# Reading a nanobody interface on a staphylococcal general stress protein

The site on this target, a general stress protein from Staphylococcus, posed a mixed chemical problem. Hydrophobic side chains from two helices and the C-terminal tail lay among charged groups and exposed backbone. A binder had to cover the greasy surface without stranding its polar neighbours.

Target sequence: MKPVVKEYINVDELEVDIKALKDQGVNVQNIYILTKNSECITNIINNTHVTSISYYPIDSNNTFENKSENIKEKLKTLDFSESEIESYKNSIFDNKIFLIVNDFRIIGVL

Starting nanobody: QVQLVESGGGLVQAGGSLRLSCAASGFTFSDSNMYWYRQAPGKEREWVAAIYKEDGDTRYADSVKGRFTISRDNAKNTVYLQMNSLKPEDTAVYYCNVFRRPGPGRFEDYWGQGTQVTVSA

Predicted starting complex, target first:
Amino acid sequence: MKPVVKEYINVDELEVDIKALKDQGVNVQNIYILTKNSECITNIINNTHVTSISYYPIDSNNTFENKSENIKEKLKTLDFSESEIESYKNSIFDNKIFLIVNDFRIIGVL
Amino acid sequence: QVQLVESGGGLVQAGGSLRLSCAASGFTFSDSNMYWYRQAPGKEREWVAAIYKEDGDTRYADSVKGRFTISRDNAKNTVYLQMNSLKPEDTAVYYCNVFRRPGPGRFEDYWGQGTQVTVSA
């Protein structure tokens, strides 16, 4: 069964959910954040101390392509299909933020 | 007030079977995932099985896969654990569990009192 994916618009709700997941014993190595917003991701990481998967627009040589491929490979190891990965990529360009949790207990809970 | 009450535990010979029940109240049972955990003496509590609300999809720990079956009856607000081919290693207190997220940043974790299962060699 694939990891849980939840879309957020409100970063405060995302951060309180991450903190609560940690308090419930979810391994932070199984918590991922997928967004293109680098300022947002920096604040979330500082406040929550989680591993991040991010997808940025190209702002320097090959940065976007390298990060895009790394995110793609990571999502494949989490059993996401190519079409699902493209869908999330498009949503990230629409300034959406995704929380991904690889924990069976959270399935259908978020 | 959420309540989970397990029953059906007991003493059984290796190779035998038991069926555990968990009667639930105080929440919308049909809209909740349900779990079984167990805790052997001197060990940490470990997950055994899950049954998910929508499809009734099930998942099992590797140690019980093929021997245990989780099921639910939404009309009776009850979750079951059918335990077959029991081994001494299955000796533990078995707990029914529900885990919910009523709102942002809020997770609720409720446990029953547990029921003892003892499997003699």
């Amino acid at each position: 069964m694939k990891p849980v994916v939840k879309e957020y618009i409100n970063v405060d709700e995302l951060e309180v959910d991450i903190k609560a997941l940690k308090d419930q014993g979810v391994n932070v190595q199984n918590i991922y954040i997928l967004t293109k917003n680098s300022e947002c991701i920096t604040n979330i990481i500082n406040n929550t101390h989680v591993t991040s998967i991010s997808y940025y627009p190209i702002d320097s040589n090959n940065t976007f392509e390298n990060k895009s491929e790394n995110i793609k490979e990571k999502l494949k190891t989490l059993d996401f299909s190519e079409s699902e990965i493209e869908s999330y990529k498009n949503s990230i360009f629409d300034n959406k933020i995704f929380l991904i949790v690889n924990d069976f207990r959270i399935i259908g809970v978020l | 007030q959420v309540q989970l009450v397990e029953s059906g535990g007991g003493l059984v010979q290796a190779g035998g079977s038991l069926r555990l029940s968990c009667a639930a109240s105080g929440f919308t049972f049909s809209d909740s995932n349900m779990y079984w955990y167990r805790q052997a003496p001197g060990k940490e509590r470990e997950w055994v099985a899950a049954i998910y609300k929508e499809d009734g999809d099930t998942r099992y720990a590797d140690s019980v896969k093929g021997r245990f079956t989780i099921s639910r009856d939404n009309a009776k607000n009850t979750v079951y654990l059918q335990m077959n081919s029991l081994k001494p290693e299955d000796t533990a207190v078995y707990y029914c569990n529900v885990f919910r997220r009523p709102g942002p940043g809020r997770f609720e974790d409720y446990w029953g009192q547990g029921t003892q299962v003892t499997v003699s060699a």

Numbering runs sequentially along each chain and follows no antibody scheme. All structures and outcomes here came from computational prediction, so real binding may differ. Each variant was compared with the parent sequence, meaning the best design up to that point. Mutations always refer to the binder.

## 1. K53→Q and P104→Y

With K53→Q and P104→Y, the takeaway was that predicted binding deteriorated. In CDR2, K53 had hydrogen-bonded to the backbone of target G108, whereas glutamine found no lasting partner. In CDR3, tyrosine kept the proline's contact with target E13 and also reached target K6 and Y8, while binder N97 gained a hydrogen bond to target R105. These additions may not have repaid the lost bond or the proline's rigidity, but the two mutations could not be judged separately.

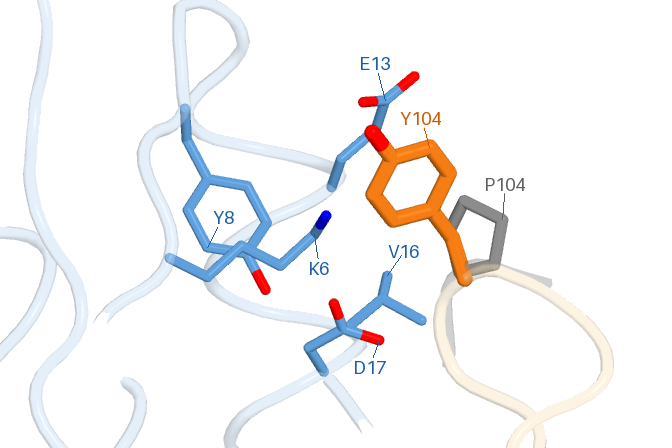
P104→Y near target K6, Y8 and E13, with the old side chain in gray, the new one in orange and target residues in blue. Here and below, any dashes link polar atoms that lie close in one sampled model; a bond that most other predictions lack is treated as absent in the text.

## 2. Y35→R and F107→Y

Y35→R with F107→Y was likely, relative to the parent sequence, to be very detrimental to binding. Y35 in CDR1 had rested against target F104 and R105, hydrogen-bonding to the latter's backbone. F107 in CDR3 had nestled among target A20, L21, Q24, V109 and L110. The variant could not be placed reliably on the target. An arginine beside target R105 and a hydroxyl in a largely nonpolar hollow were both plausible causes.

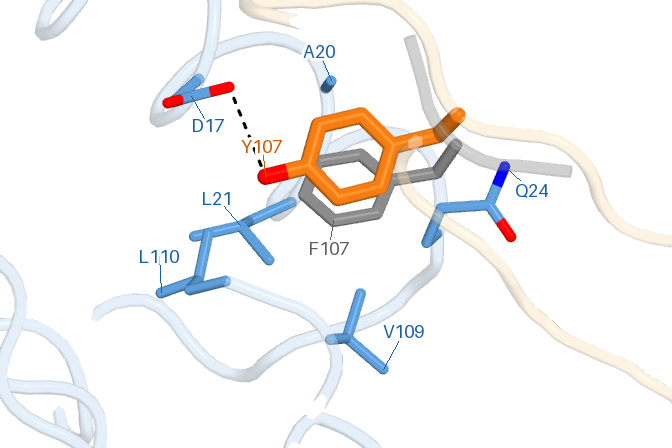
F107→Y with target A20, L21, Q24, V109 and L110.

## 3. D57→R

Given D57→R, the variant was expected to roughly equal the parent sequence in binding. Aspartate and arginine at this CDR2 position both lay against target M1. Reversing the charge mattered little, which suggested that this contact did not depend on it. The mutation was not kept at this stage.

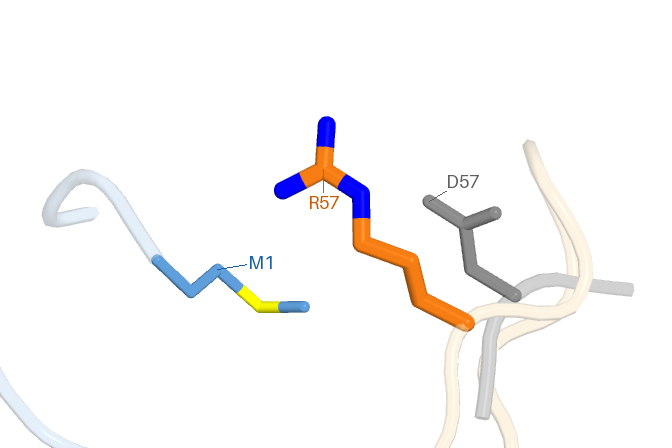
D57→R beside target M1.

## 4. N97→V

Judged against the parent sequence, the N97→V variant's predicted hold on the target was looser. N97, at the base of CDR3, had made no consistent target contact, and the valine variant had no dependable pose. The contacts did not explain the loss, although asparagine may have supported the loop or suited the polar surroundings of target R105.

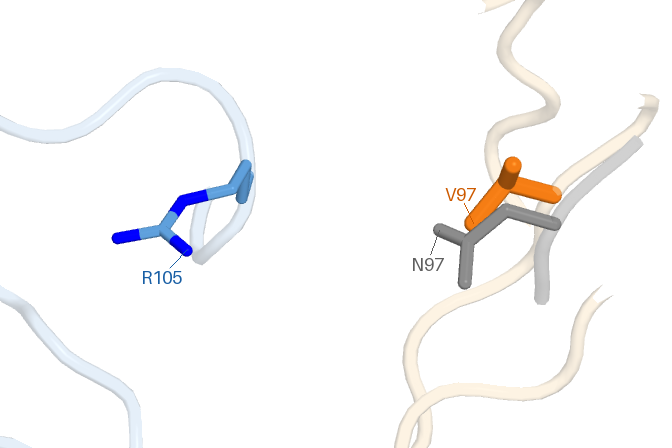
N97→V near target R105.

## 5. F99→D and D109→E

F99→D and D109→E, applied together, yielded a much looser binder in the model, with no well-defined pose. F99 in CDR3 had pressed against target Q24, R105, I106 and V109, while binder D109 had only grazed target Q24 and R105. Putting a carboxylate in place of a ring among nonpolar groups seemed the likelier problem, though lengthening the acid at binder position 109 could also have contributed.

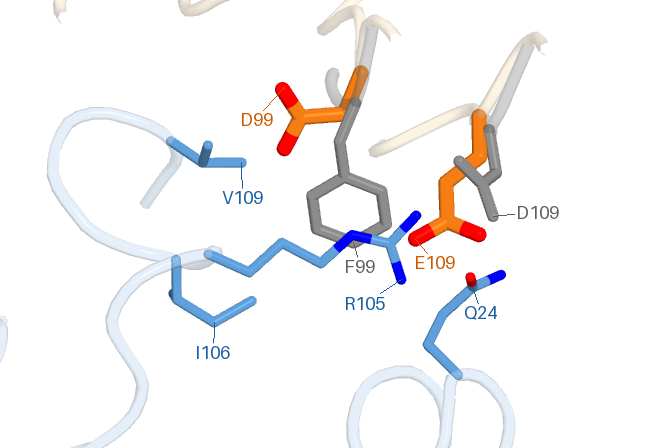
F99→D and D109→E, overlaid on the parent's pose, with target Q24, R105, I106 and V109.

## 6. G56→D

With G56→D, predicted binding stayed about where it was. Neither glycine nor aspartate at this CDR2 position made a persistent target contact. The loop apparently accepted the added charge, which had no partner to engage, and the parent sequence was retained.

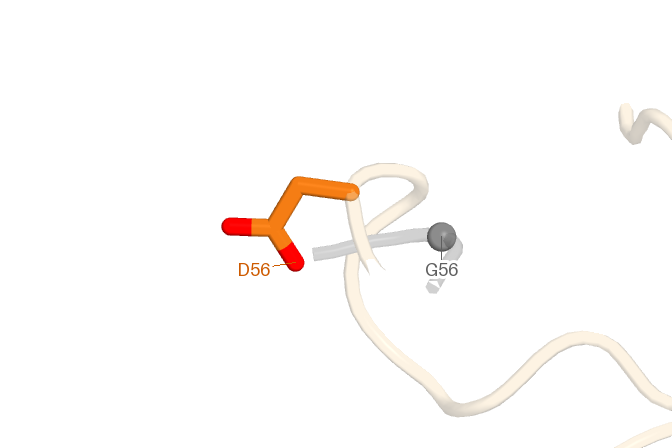
G56→D, with no target residue close enough to be drawn.

## 7. F99→G

For F99→G, the upshot was a sharp deterioration in predicted binding. Glycine removed the ring that had joined target Q24 to the stretch containing target R105, I106 and V109, and no reliable pose emerged. This mutation stood alone and added no charge, so losing the phenylalanine was enough to do the damage, probably by leaving a gap in the interface and loosening CDR3.

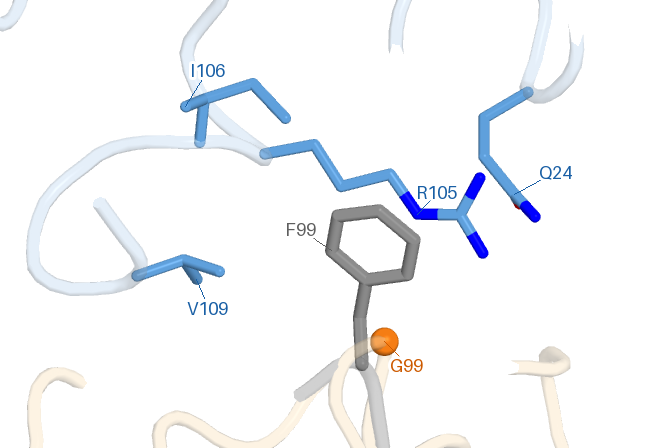
F99→G, overlaid on the parent's pose, with target Q24, R105, I106 and V109.

## 8. Y35→W and D57→R

Y35→W with D57→R was predicted to be beneficial for binding relative to the parent sequence. Tryptophan still lay against target F104 and R105, though the tyrosine's backbone hydrogen bond was gone. R57 stayed on target M1, and binder R59 gained contact with target F104.

D57→R had been neutral alone, so the gain could have come from the broader ring or from the two mutations acting together. Both were carried forward into the new parent sequence.

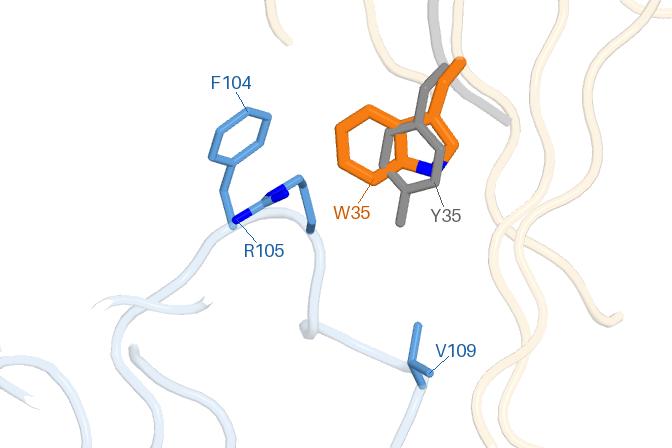
Y35→W with target F104, R105 and V109.

## 9. Y52→L

Given Y52→L, the variant was expected to fall far short of the parent sequence. Y52 in CDR2 had done two jobs, lying against target M1 and I107 while hydrogen-bonding to the backbone of target F104. With leucine, the model found no convincing arrangement. Leucine is hydrophobic but has neither a flat ring nor a hydroxyl, so nonpolar bulk alone was apparently insufficient.

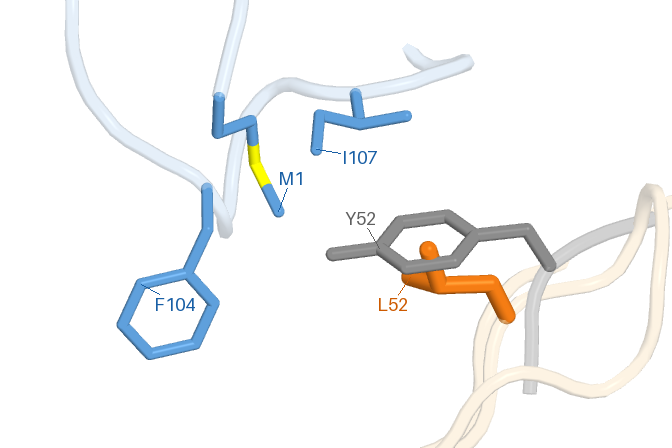
Y52→L with target M1, F104 and I107.

## 10. Y52→S and D109→N

Compared with the parent sequence, the variant carrying Y52→S and D109→N had a looser predicted grip. Serine kept none of the tyrosine's contacts, while N109 hydrogen-bonded to target Q24, which the aspartate had merely brushed.

The rest of the interface shifted too. Binder Y37 and N97 gained hydrogen bonds to target Q24, and binder W47 met target R105. Meanwhile, binder W35 lost target F104, binder K53 lost target G108, and binder R101 lost target V109. The new contacts may have softened the loss of the tyrosine, but the variant was not kept.

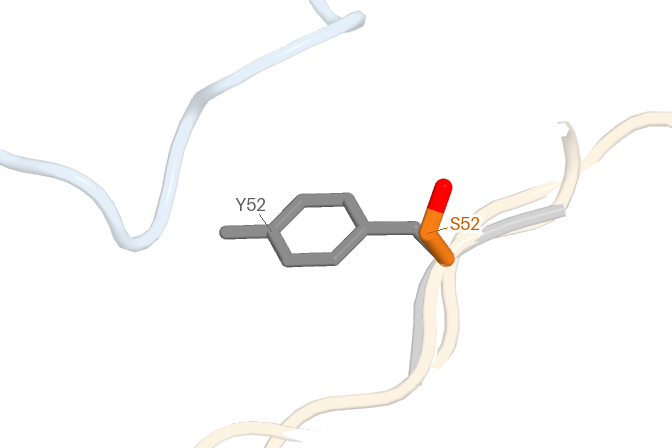
Y52→S, with the parent overlaid on the variant's pose and no target residue close enough to be drawn.

## 11. R100→K

R100→K, applied to this binder, yielded tighter predicted binding. Both side chains at this CDR3 position only skimmed target V109. The visible change was next door, where binder R101 added a salt bridge with target E13 to the one it had with target D17. Lysine may have let the loop settle differently, making the benefit indirect. K100 joined the parent sequence.

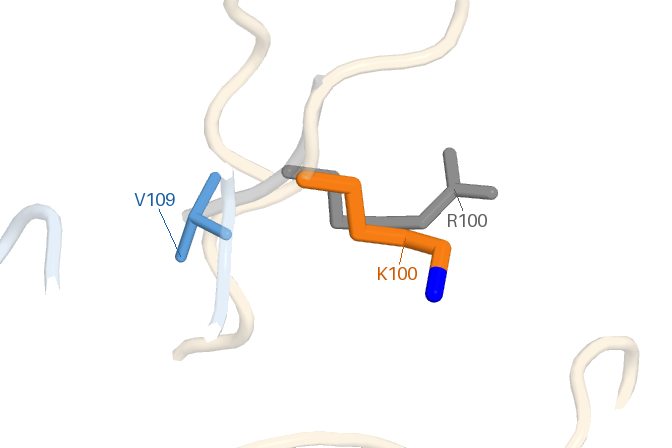
R100→K near target V109.

## 12. F107→T

With F107→T, predicted binding went down steeply, and the variant had no trustworthy pose. The phenylalanine had reached helix residues A20, L21 and Q24 of the target along with its tail residues V109 and L110. Threonine, short and partly polar, presumably could not span that hollow or shield it from water.

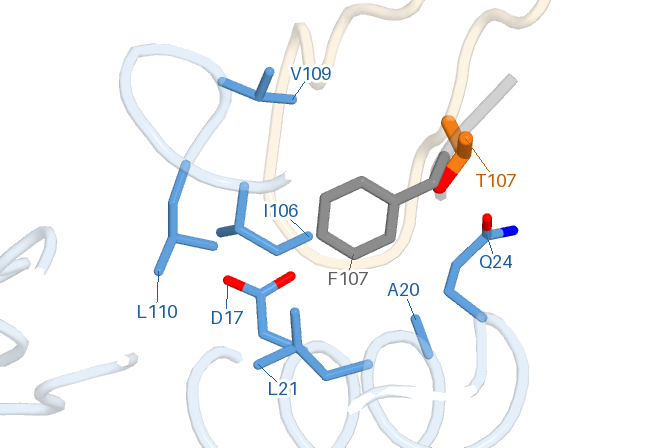
F107→T, overlaid on the parent's pose, with target A20, L21, Q24, V109 and L110.

## 13. Y52→I

The takeaway for Y52→I was that predicted binding deteriorated badly. Isoleucine made only glancing contact with target F104 and I107, losing target M1 and the backbone hydrogen bond. Binder F107 gained a backbone hydrogen bond to target Q24, but binder R101 lost its salt bridge with target E13. Taken with leucine and serine, this suggested that the position needed tyrosine's combination of ring, reach and hydroxyl.

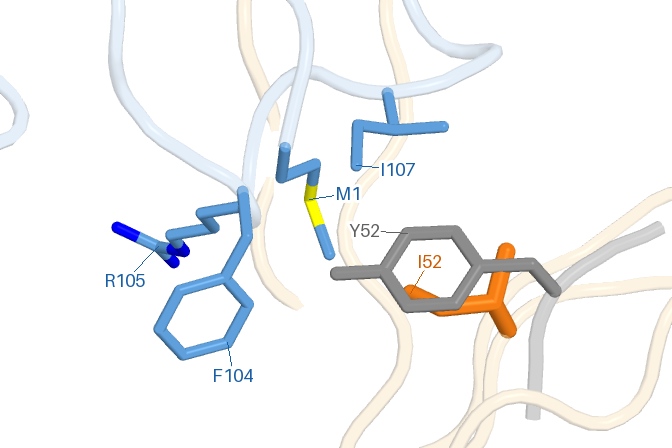
Y52→I with target M1, F104, R105 and I107.

## 14. G105→Y

G105→Y was likely to be beneficial for binding relative to the parent sequence. The glycine in CDR3 had made a backbone hydrogen bond to target D17, whereas tyrosine lay against target V16 on the same helix. Binder Y37 gained a hydrogen bond to target R105, and binder F107 gained contact with target I106. Binder R101 gave up target E13, V109 and L110.

Covering the valine and reseating the neighbouring contacts apparently outweighed those losses, which also indicated that the E13 salt bridge was dispensable. Y105 was carried forward.

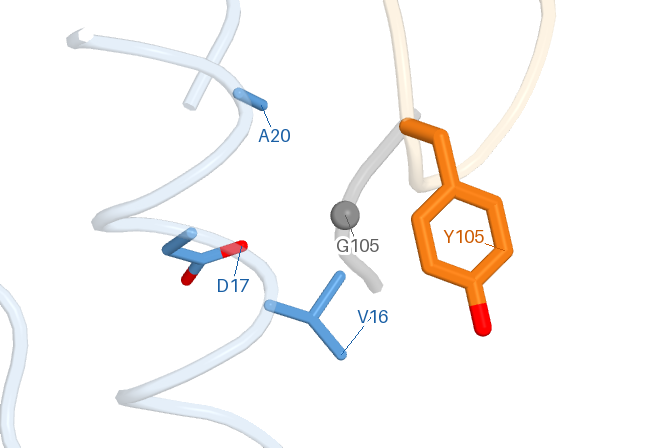
G105→Y with target V16, D17 and A20.

## 15. N33→K

Given N33→K, the variant was expected to bind far less well than the parent sequence. N33 in CDR1 had hydrogen-bonded to the backbone of target I107, and with lysine the complex became uncertain. A bond to backbone demands precise distance and direction. Lysine was probably too long, and it also brought positive charge near target R105.

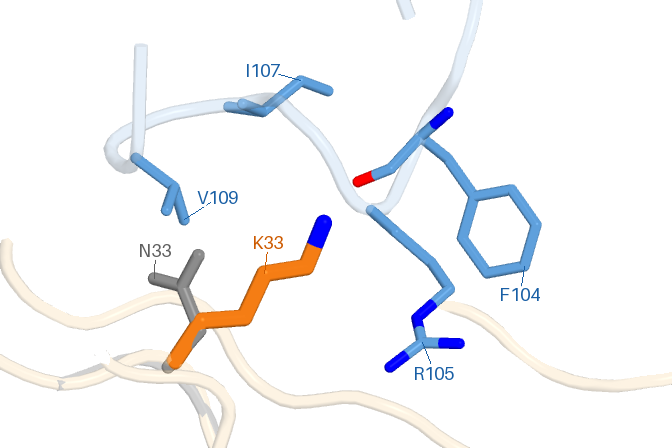
N33→K, overlaid on the parent's pose, with target F104, R105, I107 and V109.

## 16. D109→N

Judged against the parent sequence, the D109→N variant's modelled hold was much looser, and its pose was unresolved. By this stage, binder D109 had come to form a salt bridge with target R105. Asparagine has nearly the same shape but no charge, which pointed to that ion pair as the important feature. In variant 10 the same mutation had accompanied a smaller loss, but that parent had lacked the bridge.

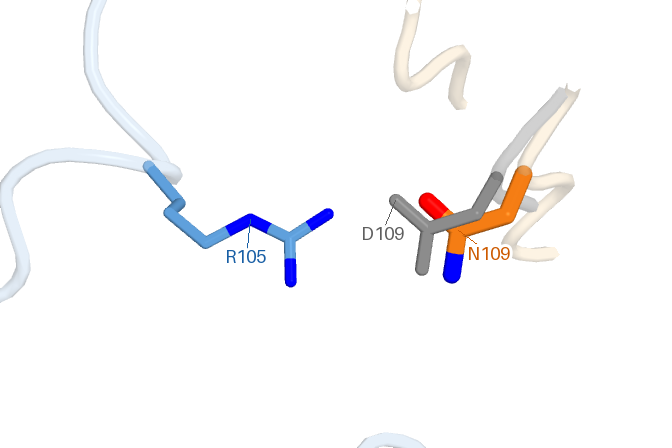
D109→N, overlaid on the parent's pose, beside target R105.

## 17. R101→K and F107→Y

R101→K and F107→Y together yielded a far looser predicted binder, in a different pose. K101 kept the salt bridge with target D17, added one with target E13, and remained close to the like charge of target K6. Y107 left target L21, Q24, I106 and V109 to lie along target V16, D17 and A20, hydrogen-bonding to D17.

The hydroxyl may have drawn the ring out of its hollow toward a polar partner. That would fit variant 2, although F107→Y was never tested alone.

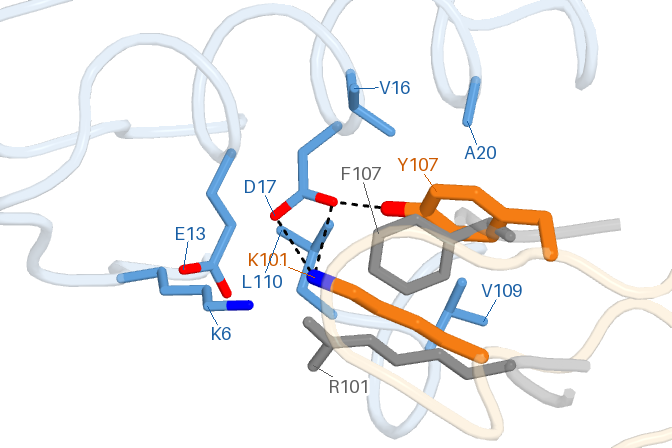
F107→Y and R101→K, with the parent overlaid on the variant's pose, near target K6, E13, V16, D17 and A20.

## 18. N33→Q and F99→H

With N33→Q and F99→H, predicted binding fell a long way, and no pose was well supported. Glutamine lengthened the amide that had bonded to the backbone of target I107. Histidine put a smaller, more polar ring where phenylalanine had met target Q24, R105, I106 and V109. Both positions had already proved sensitive, so either mutation could have been responsible.

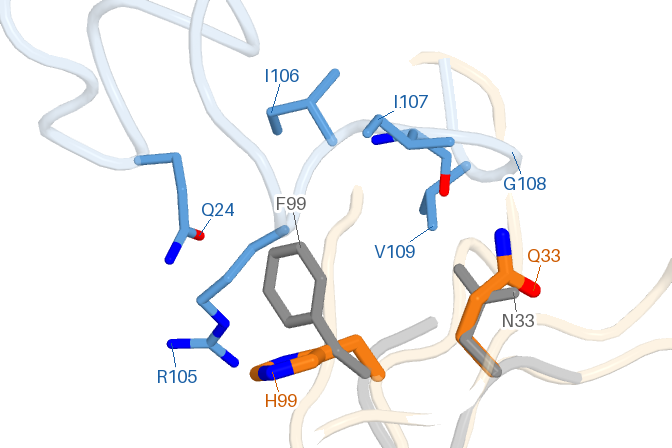
F99→H and N33→Q, overlaid on the parent's pose, with target Q24, R105, I106, I107 and V109.

## 19. W35→Y

For W35→Y, the takeaway was that predicted binding held steady. The restored tyrosine lay against target F104 and R105 just as tryptophan had. Either ring served in this background, which cautioned against crediting tryptophan alone for the gain in variant 8. The parent sequence kept W35.

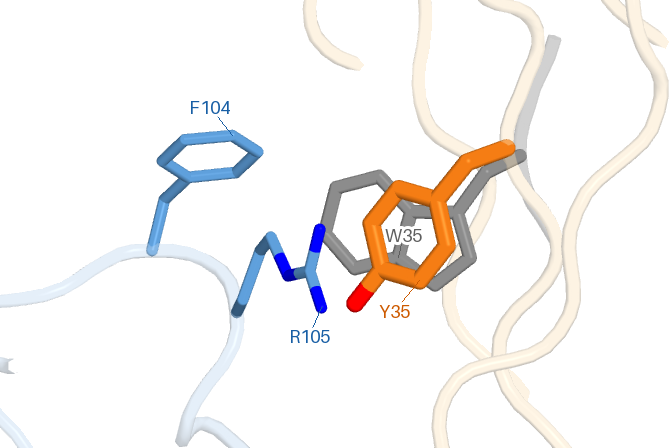
W35→Y with target F104 and R105.

## The final design

The best design was variant 14, carrying Y35→W, D57→R, R100→K and G105→Y. It was predicted to bind far better than the starting nanobody, and its modelled interface was moderately confident.

Final sequence: QVQLVESGGGLVQAGGSLRLSCAASGFTFSDSNMWWYRQAPGKEREWVAAIYKEDGRTRYADSVKGRFTISRDNAKNTVYLQMNSLKPEDTAVYYCNVFKRPGPYRFEDYWGQGTQVTVSA

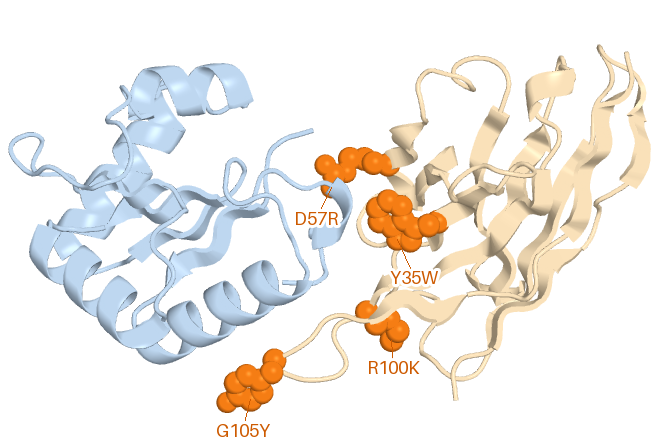
The whole final complex, with the target in pale blue, the binder in pale orange and side chains that differ from the start as orange spheres.

## What this target wants from a binder

The predictions favored phenylalanines at binder positions 99 and 107, covering the surface between the target's A20–Q24 helix segment and its I106 and V109. They also favored a tyrosine at binder 105 over target V16, and tryptophan or tyrosine at binder 35 against target F104 and R105.

Around those rings, the preferred polar groups were specific. Binder Y52 and N33 bonded to the backbone of target F104 and I107, and binder K53 reached that of target G108. Binder D109 paired with target R105, and binder R101 with target D17. Lysine at binder 100 and asparagine at 97 were favored for less direct reasons, while positions 56 and 57 tolerated a change in charge.

The predictions argued against shrinking either phenylalanine or making it more polar, replacing binder Y52 with a nonaromatic residue, lengthening binder N33, or neutralizing binder D109 once its salt bridge had formed. New polar contacts elsewhere did not make up for disturbing these central positions.